The target was 7,8-dihydroneopterin aldolase from Clostridia: MDRIKITGLRVFAYHGVLDREQEEGQPFVLDLILGVDLEKPCRTDQVEDTINYAEVCDVVRDAMTGCKYRLIERAAQEVASKLLRKYEDLEEVTVILKKPRAPIPADFEMVAVEITRRREGIHHA

The starting design was an 85-residue minibinder: VEELLELIRAEKRAVLRALHKLRQAVRRYIKANKSKYMRGGSRYEAMRRYYNSPGMRLYRLINDLMWDAYEEFEDLMDEVRAAAQ

The predicted pose of the binder on its target:
């Protein structure tokens, strides 16, 4: 399966379980892996035949800033869902949502969630 | 030193809150005016006009400003902590 990758997308948002997180906000970083058949744009060289990754970034920013979630798992799910609804040719999406400034008293660089959603298999268990 | 850090935190919170209010107002404006950009030309050209619109550019700028402001306030507090050691 062909893939489009967008890495290091920076968004400031207010997701979090802690009152401080929801009050102050924090930076988030997203990586996106879009599973889509690229045979046609590779052959035609037409912008209309592929996914506009600038548009993807704006959809992701809007999803991340449109509401507050307690869990980054839920925020990542919302991003994945919006992308799959927007792009009918998108067969699979992986969202890696990172908290580089997580307020956890532990010695690590960051915490992140990585989720994968498929068009045919999207449901909540 | 802690009093100075609390003054900085209060201003950090106020600045980010003001930027967030502006970001949400711009978001509402963009959504309310999307159809204005979808008239005429191909779908590709219409989407290009929309995503390069003043509103969309401002929305992206505010996001970058909030990120940068957060980091600048964190750096300022780190400088205060270092000076107090």
């Amino acid at each position: 399966m062909d893939r489009i990758k967008i890495t290091g997308l920076r968004v400031f948002a207010y997701h979090g379980v802690l009152d401080r997180e929801q009050e102050e906000g924090q930076p988030f970083v997203l990586d996106l892996i879009l599973g889509v058949d690229l045979e046609k744009p590779c052959r035609t060289d037409q912008v209309e035949d592929t996914i506009n990754y600038a548009e993807v970034c704006d959809v992701v920013r809007d999803a991340m800033t449109g509401c507050k979630y307690r869990l980054i798992e839920r925020a990542a799910q919302e991003v994945a869902s919006k992308l799959l609804r927007k792009y009918e040719d998108l067969e699979e999406v992986t969202v890696i949502l990172k908290k580089p400034r997580a307020p956890i008293p532990a010695d690590f660089e960051m915490v992140a969630v990585e989720i994968t959603r498929r068009r045919e298999g999207i449901h909540h268990a | 030193v802690e009093e100075l850090l609390e003054l900085i935190r209060a201003e950090k919170r106020a600045v980010l809150r003001a930027l967030h209010k502006l970001r949400q107002a711009v978001r509402r404006y963009i959504k309310a005016n999307k159809s204005k950009y979808m008239r005429g030309g191909s779908r590709y050209e219409a989407m290009r006009r929309y995503y390069n619109s003043p509103g969309m550019r401002l929305y992206r700028l505010i996001n970058d400003l909030m990120w940068d402001a957060y980091e600048e306030f964190e750096d300022l507090m780190d400088e205060v902590r270092a000076a107090a050691q």

The site spanned two regions of the target. Strands and loops presented F12, Y14 and P27, bordered by R10 and R101, while helices presented the acidic E24, E48, E55, D58 and D62. Binder helices 1 and 3 reached both regions, and helix 2 lay against the helical one. All structures and binding changes were computed by a model that assessed predicted interfaces, and none was measured.

## Variant 1: R23A

In binder helix 1, R23 hydrogen-bonded to the backbone of target F12 and rested against target T65. R23A did not move predicted binding. Alanine made no lasting contact, but binder H20 gained a hydrogen bond to target Y14, which may have compensated. The starting design remained the current lead.

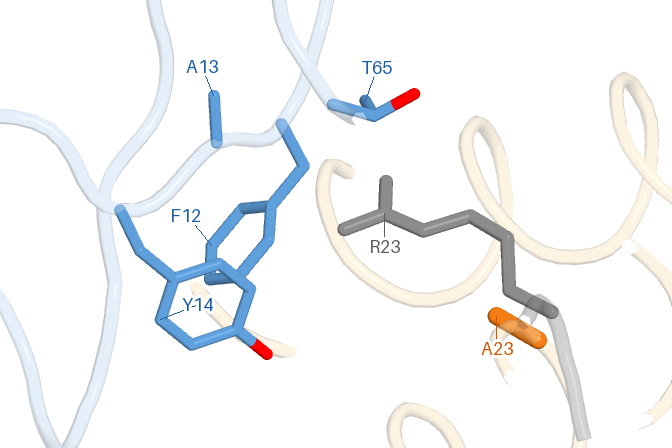
R23A is shown with the old side chain in gray, the new one in orange, and target F12, Y14 and T65 in blue. Throughout, dashed lines are the polar contacts of just the one model drawn; only those that persist from model to model count as bonds in the text.

## Variant 2: Y70W

In helix 3, Y70 lay against target F12, Q26, P27 and R101. Per the model, Y70W probably enhanced recognition of the target, and it became the current lead. Tryptophan kept those partners and hydrogen-bonded to the backbone of target G25. Its broader ring, carrying an NH donor, likely suited a surface with an exposed backbone edge.

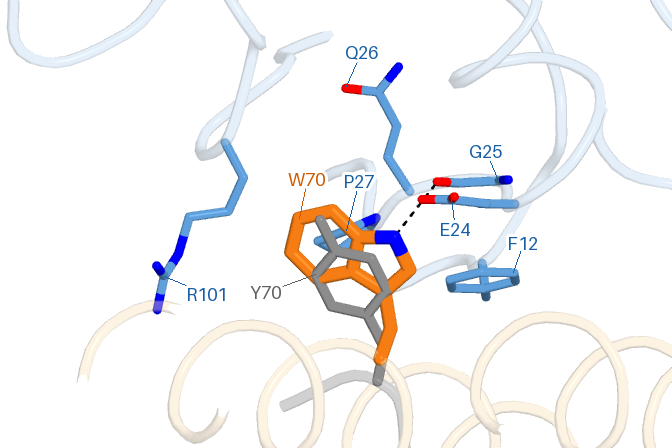
Y70W is shown beside target F12, G25, Q26, P27 and R101.

## Variant 3: R27P+K31G

In helix 1, R27 formed salt bridges with target D58 and D62, and K31 with D62. The R27P+K31G variant was predicted to be a far weaker binder than the current lead. Neither new residue engaged the acidic patch. Proline and glycine also disfavor helices, so backbone disruption may have compounded the loss.

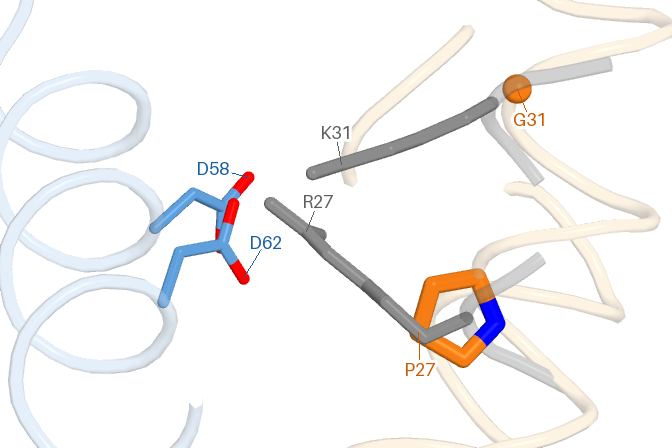
R27P+K31G is shown with target D58 and D62.

## Variant 4: R9Q+Y51R+W67F+W70Y

Binder R9 grazed target E24, and Y51 in helix 2 met target A54, E55 and D58. In helix 3, W67 covered target R10, V11 and P27 through V29, while W70 bonded to target G25. Modelled binding after R9Q+Y51R+W67F+W70Y was about the same, and the mutations were not kept.

Q9 hydrogen-bonded to target E24, R51 and F67 covered less surface, and Y70 lost the backbone bond. Gains elsewhere, including a salt bridge from binder R60 to target D58, may have offset the reversal at position 70.

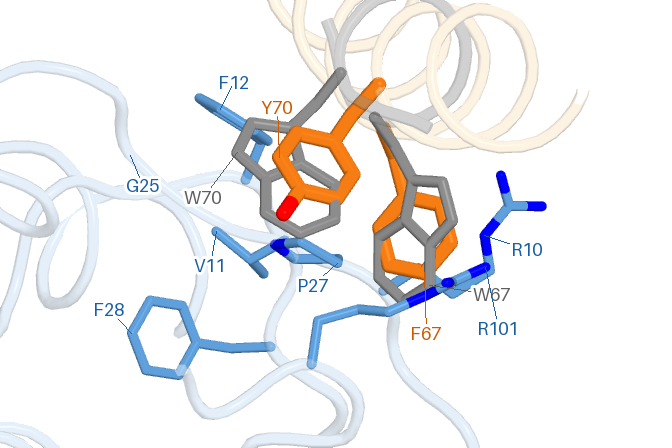
W67F+W70Y is shown against target R10, F12, G25, P27 and R101.

## Variant 5: Q24T+R27Y+K31H+W67F

Binder Q24 brushed target T65, R27 and K31 paired with target D62, and W67 lay across the target's strands. Taking on Q24T+R27Y+K31H+W67F resulted in a predicted loss of binding. T24 had no stable partner, Y27 hydrogen-bonded to target D62, H31 scarcely reached it, and F67 lost target V11 and F28. The missing salt bridges may have contributed, though the effects could not be separated here.

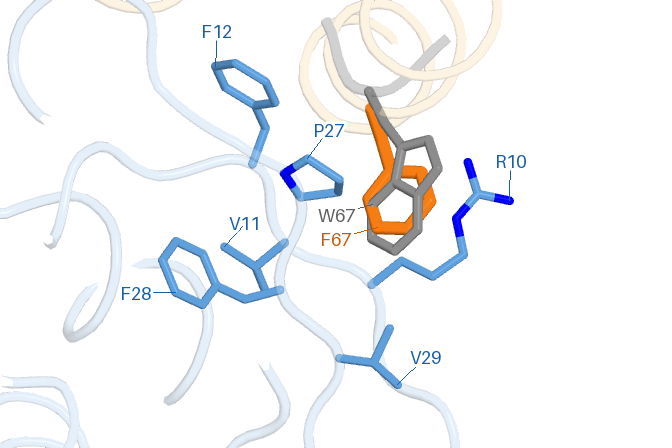
W67F is shown over target R10, V11, P27, F28 and V29.

## Variant 6: R9E+N63Q

R9 in helix 1 grazed target E24, while N63 in helix 3 hydrogen-bonded to the backbone of target R10 and F12. Once R9E+N63Q was made, the computed interaction was severely undermined. E9 gained a salt bridge with target R20, but Q63 lost the backbone bonds. The longer glutamine probably misplaced its amide against the strand, although R9E may have shared responsibility.

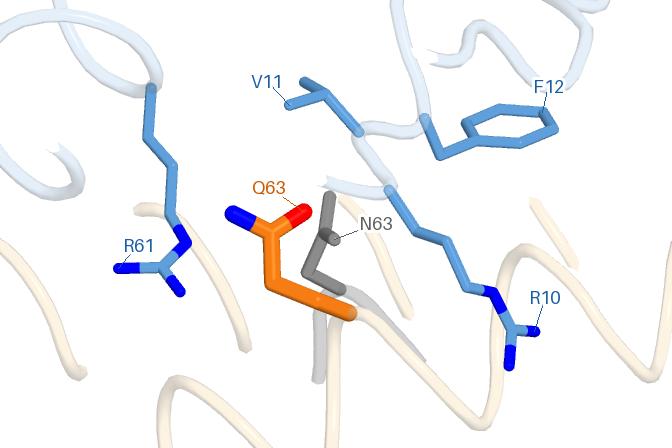
N63Q is shown near target R10, V11, F12 and R61.

## Variant 7: Y51R+W67F

Binder Y51 touched target A54, E55 and D58, and W67 spanned the strands around target P27. Y51R+W67F made little difference to predicted binding and was not retained. R51 formed a salt bridge with target D58 as binder R27 lost its own, and F67 gave up target V11 and F28. Gains and losses may have cancelled.

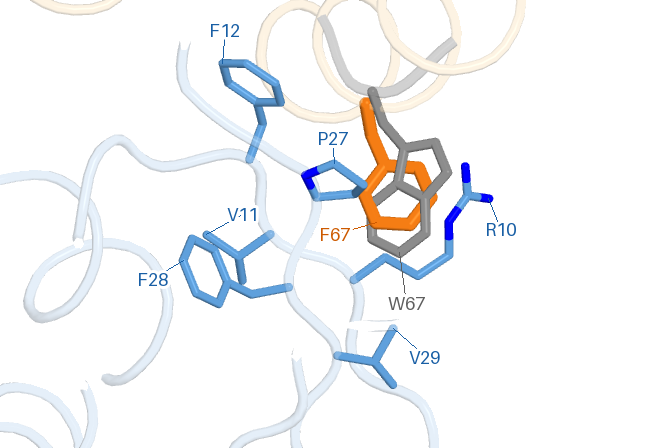
W67F is shown beside target R10, V11, P27 and F28.

## Variant 8: R27Y

Binder R27 bridged to target D58 and D62. Per the model, R27Y probably impaired recognition of the target. Tyrosine leaned on target D62 and hydrogen-bonded to it, but the salt bridges were gone. A rigid, neutral ring likely fitted this acidic patch less well than a flexible chain, which could also account for the decline in variant 5.

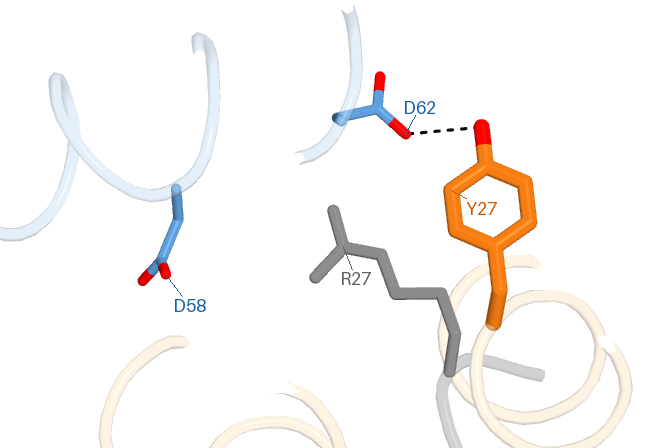
R27Y is shown facing target D58 and D62.

## Variant 9: R27M+E71K

Binder R27 paired with target D58 and D62, and E71 in helix 3 with target R101. The R27M+E71K variant was comparable to the current lead in predicted binding and was not adopted. M27 still rested on target D62, K71 disengaged, and binder R17 gained contacts with target Y14 and Q22. Charge at position 27 thus seemed dispensable when the chain stayed long and flexible, unless those gains masked a cost.

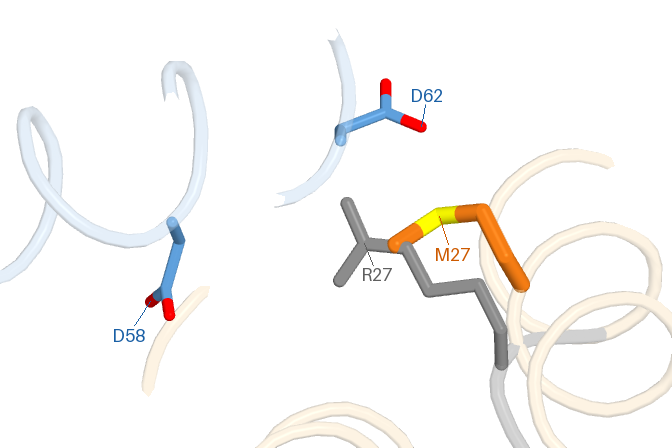
R27M is shown next to target D58 and D62.

## Variant 10: S42T+R43K+M47Y+R48Q

Binder loop residue S42 skimmed target E48. In helix 2, M47 touched target E55, while R43 and R48 had no consistent partners. Predicted binding after S42T+R43K+M47Y+R48Q was stronger, and this variant became the current lead.

T42, Y47 and Q48 hydrogen-bonded to target E48, D58 and N52, respectively, while K43 stayed unengaged. Supplying donors to this polar, acidic face probably helped, but no mutation could be credited individually.

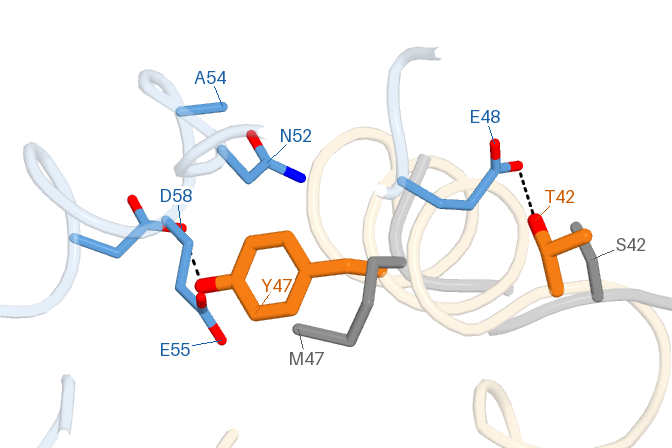
M47Y+S42T is shown with target E48, N52, E55 and D58.

## Variant 11: R23M

Binder R23 still bonded to the backbone of target F12 and touched target T65. Taking on R23M resulted in essentially no predicted change, and it was not kept. Methionine preserved only the T65 contact. Together with R23A, this suggested that the backbone bond contributed little.

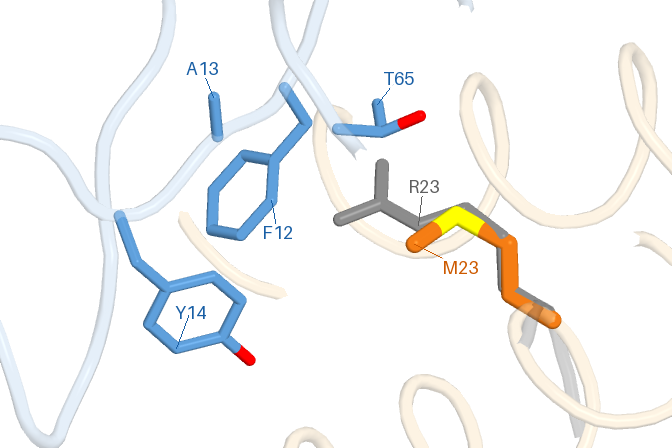
R23M is shown near target F12, Y14 and T65.

## Variant 12: L16K

In helix 1, L16 sat against target F12, and its backbone hydrogen-bonded to target Y14. Once L16K was made, the modelled interaction was greatly weakened. Lysine left target F12 for Y14 and E24 and bonded to the backbone of target E23. These contacts apparently could not replace hydrophobic cover of the aromatic ring.

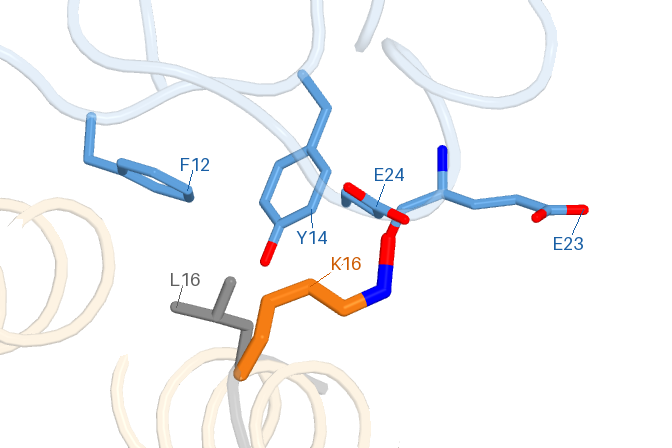
L16K is shown among target F12, Y14, E23 and E24.

## Variant 13: K12R

In helix 1, K12 formed a salt bridge with target E24, close to the positive target R20. K12R left predicted binding roughly where it was and was not carried forward. Arginine reproduced both the attraction and the like-charge proximity, which probably made the two residues interchangeable.

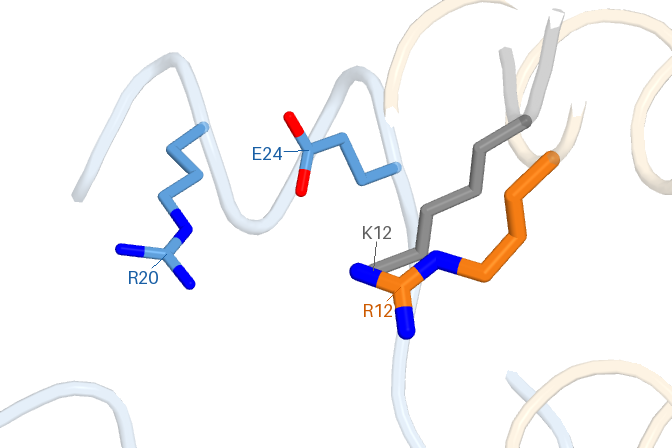
K12R is shown with target R20 and E24.

## Variant 14: N63L

In the current lead, N63 only lightly touched target V11 and F12. Per the model, N63L probably impaired recognition severely. Leucine grazed target F12 and R61, while binder L16 and Q24 lost hydrogen bonds to target Y14 and T65. The local contacts did not explain so large a drop; a bulkier, nonpolar residue may have shifted how the binder sat.

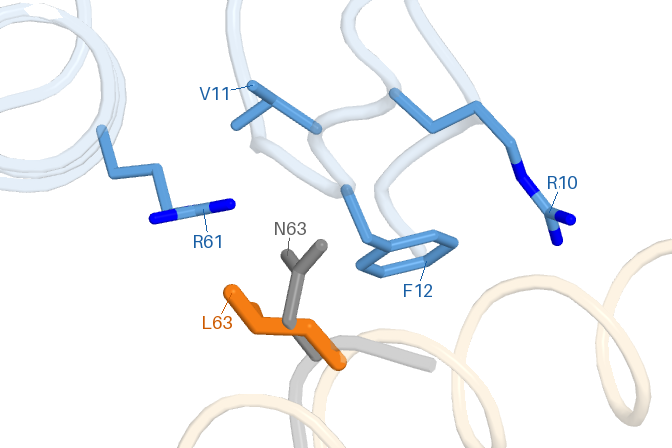
N63L is shown beside target V11, F12 and R61.

## Variant 15: N63L+E71Q

Binder N63 brushed target V11 and F12, and E71 paired with target R101. The N63L+E71Q variant was predicted to bind far more weakly than the current lead. Q71 lost the salt bridge, although binder D75 and D78 formed replacements. Given the preceding variant, N63L was the likely cause.

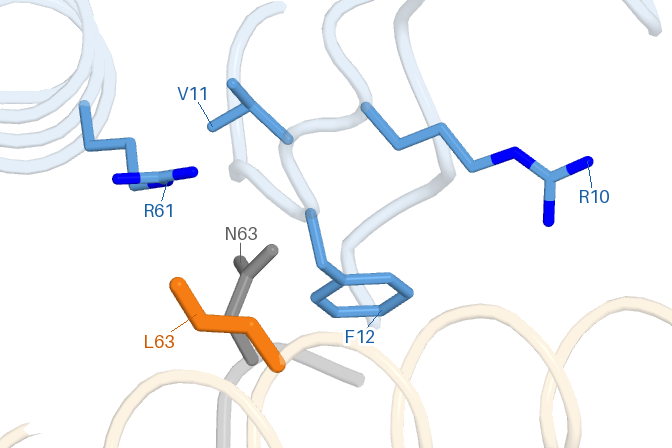
N63L is shown against target R10, V11, F12 and R61.

## Variant 16: R23N+R27H

Binder R23 contacted target F12 and T65, and R27 bridged to target D62. Computed binding after R23N+R27H was weaker. N23 held no contact, and H27 hardly reached target D62. Because position 23 had tolerated alanine and methionine, the short ring at position 27 was the more plausible liability.

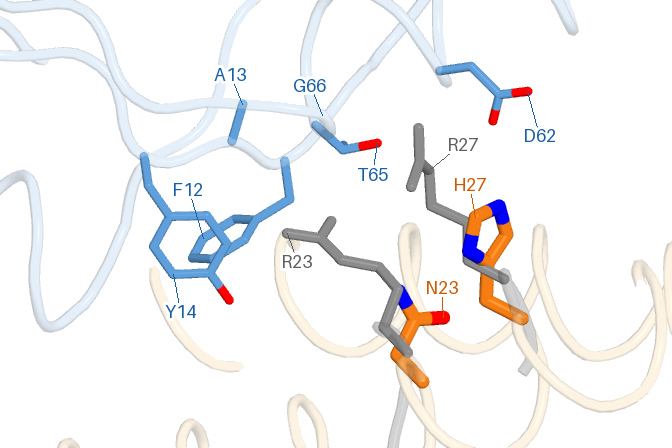
R23N+R27H is shown with target F12, D62 and T65.

## Variant 17: Y51R+W67L

Binder Y51 rested on target A54 and D58, and W67 covered target R10, V11 and P27 through V29. Taking on Y51R+W67L resulted in a predicted improvement in binding, and both mutations were kept.

R51 added a salt bridge with target D58, despite nearing target R61. L67 covered less of the strands but reached target F12, perhaps fitting beside it better than a flat ring. Y51R+W67F had been neutral, which hinted at a role for leucine, but that comparison involved an earlier lead.

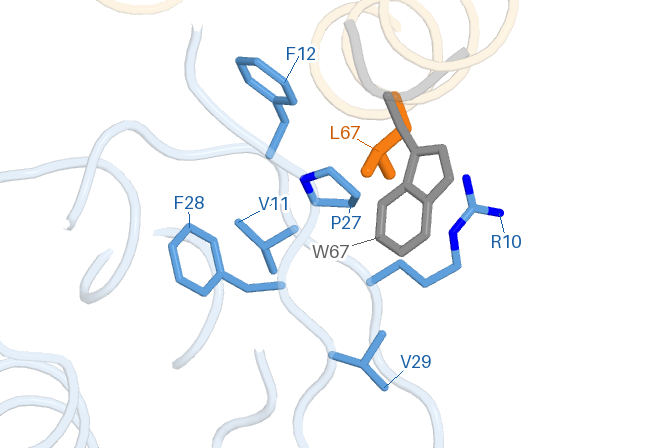
W67L is shown over target R10, F12 and P27.

## The final design and the target's preferences

The best design was variant 17, which carried S42T+R43K+M47Y+R48Q+Y51R+W67L+Y70W. Its interface was confidently modelled, and it was predicted to bind far better than the start.

Final sequence: VEELLELIRAEKRAVLRALHKLRQAVRRYIKANKSKYMRGGTKYEAYQRYRNSPGMRLYRLINDLMLDAWEEFEDLMDEVRAAAQ

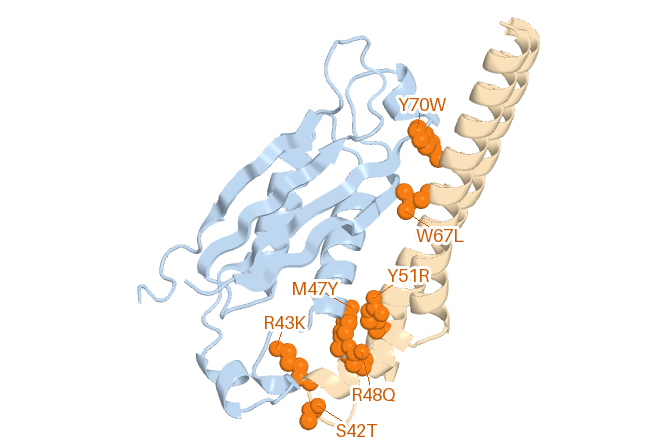
The final complex is shown with the target in pale blue, the binder in pale orange, and side chains that differ from the start as orange spheres.

The predictions favored hydrophobic cover around target F12 and P27, supplied by binder L16, L67 and W70, with the tryptophan also bonding to the target backbone. Asparagine was preferred at binder position 63. Along the target's acidic helices, they favored hydrogen-bond donors at binder positions 42, 47 and 48 as a group, arginine at 51 in combination with L67, and a long, flexible side chain at 27.

Binder position 23 tolerated alanine or methionine, and position 12 accepted lysine or arginine. The predictions argued against lysine at 16, leucine and probably glutamine at 63, rings at 27, and the pairing of proline at 27 with glycine at 31.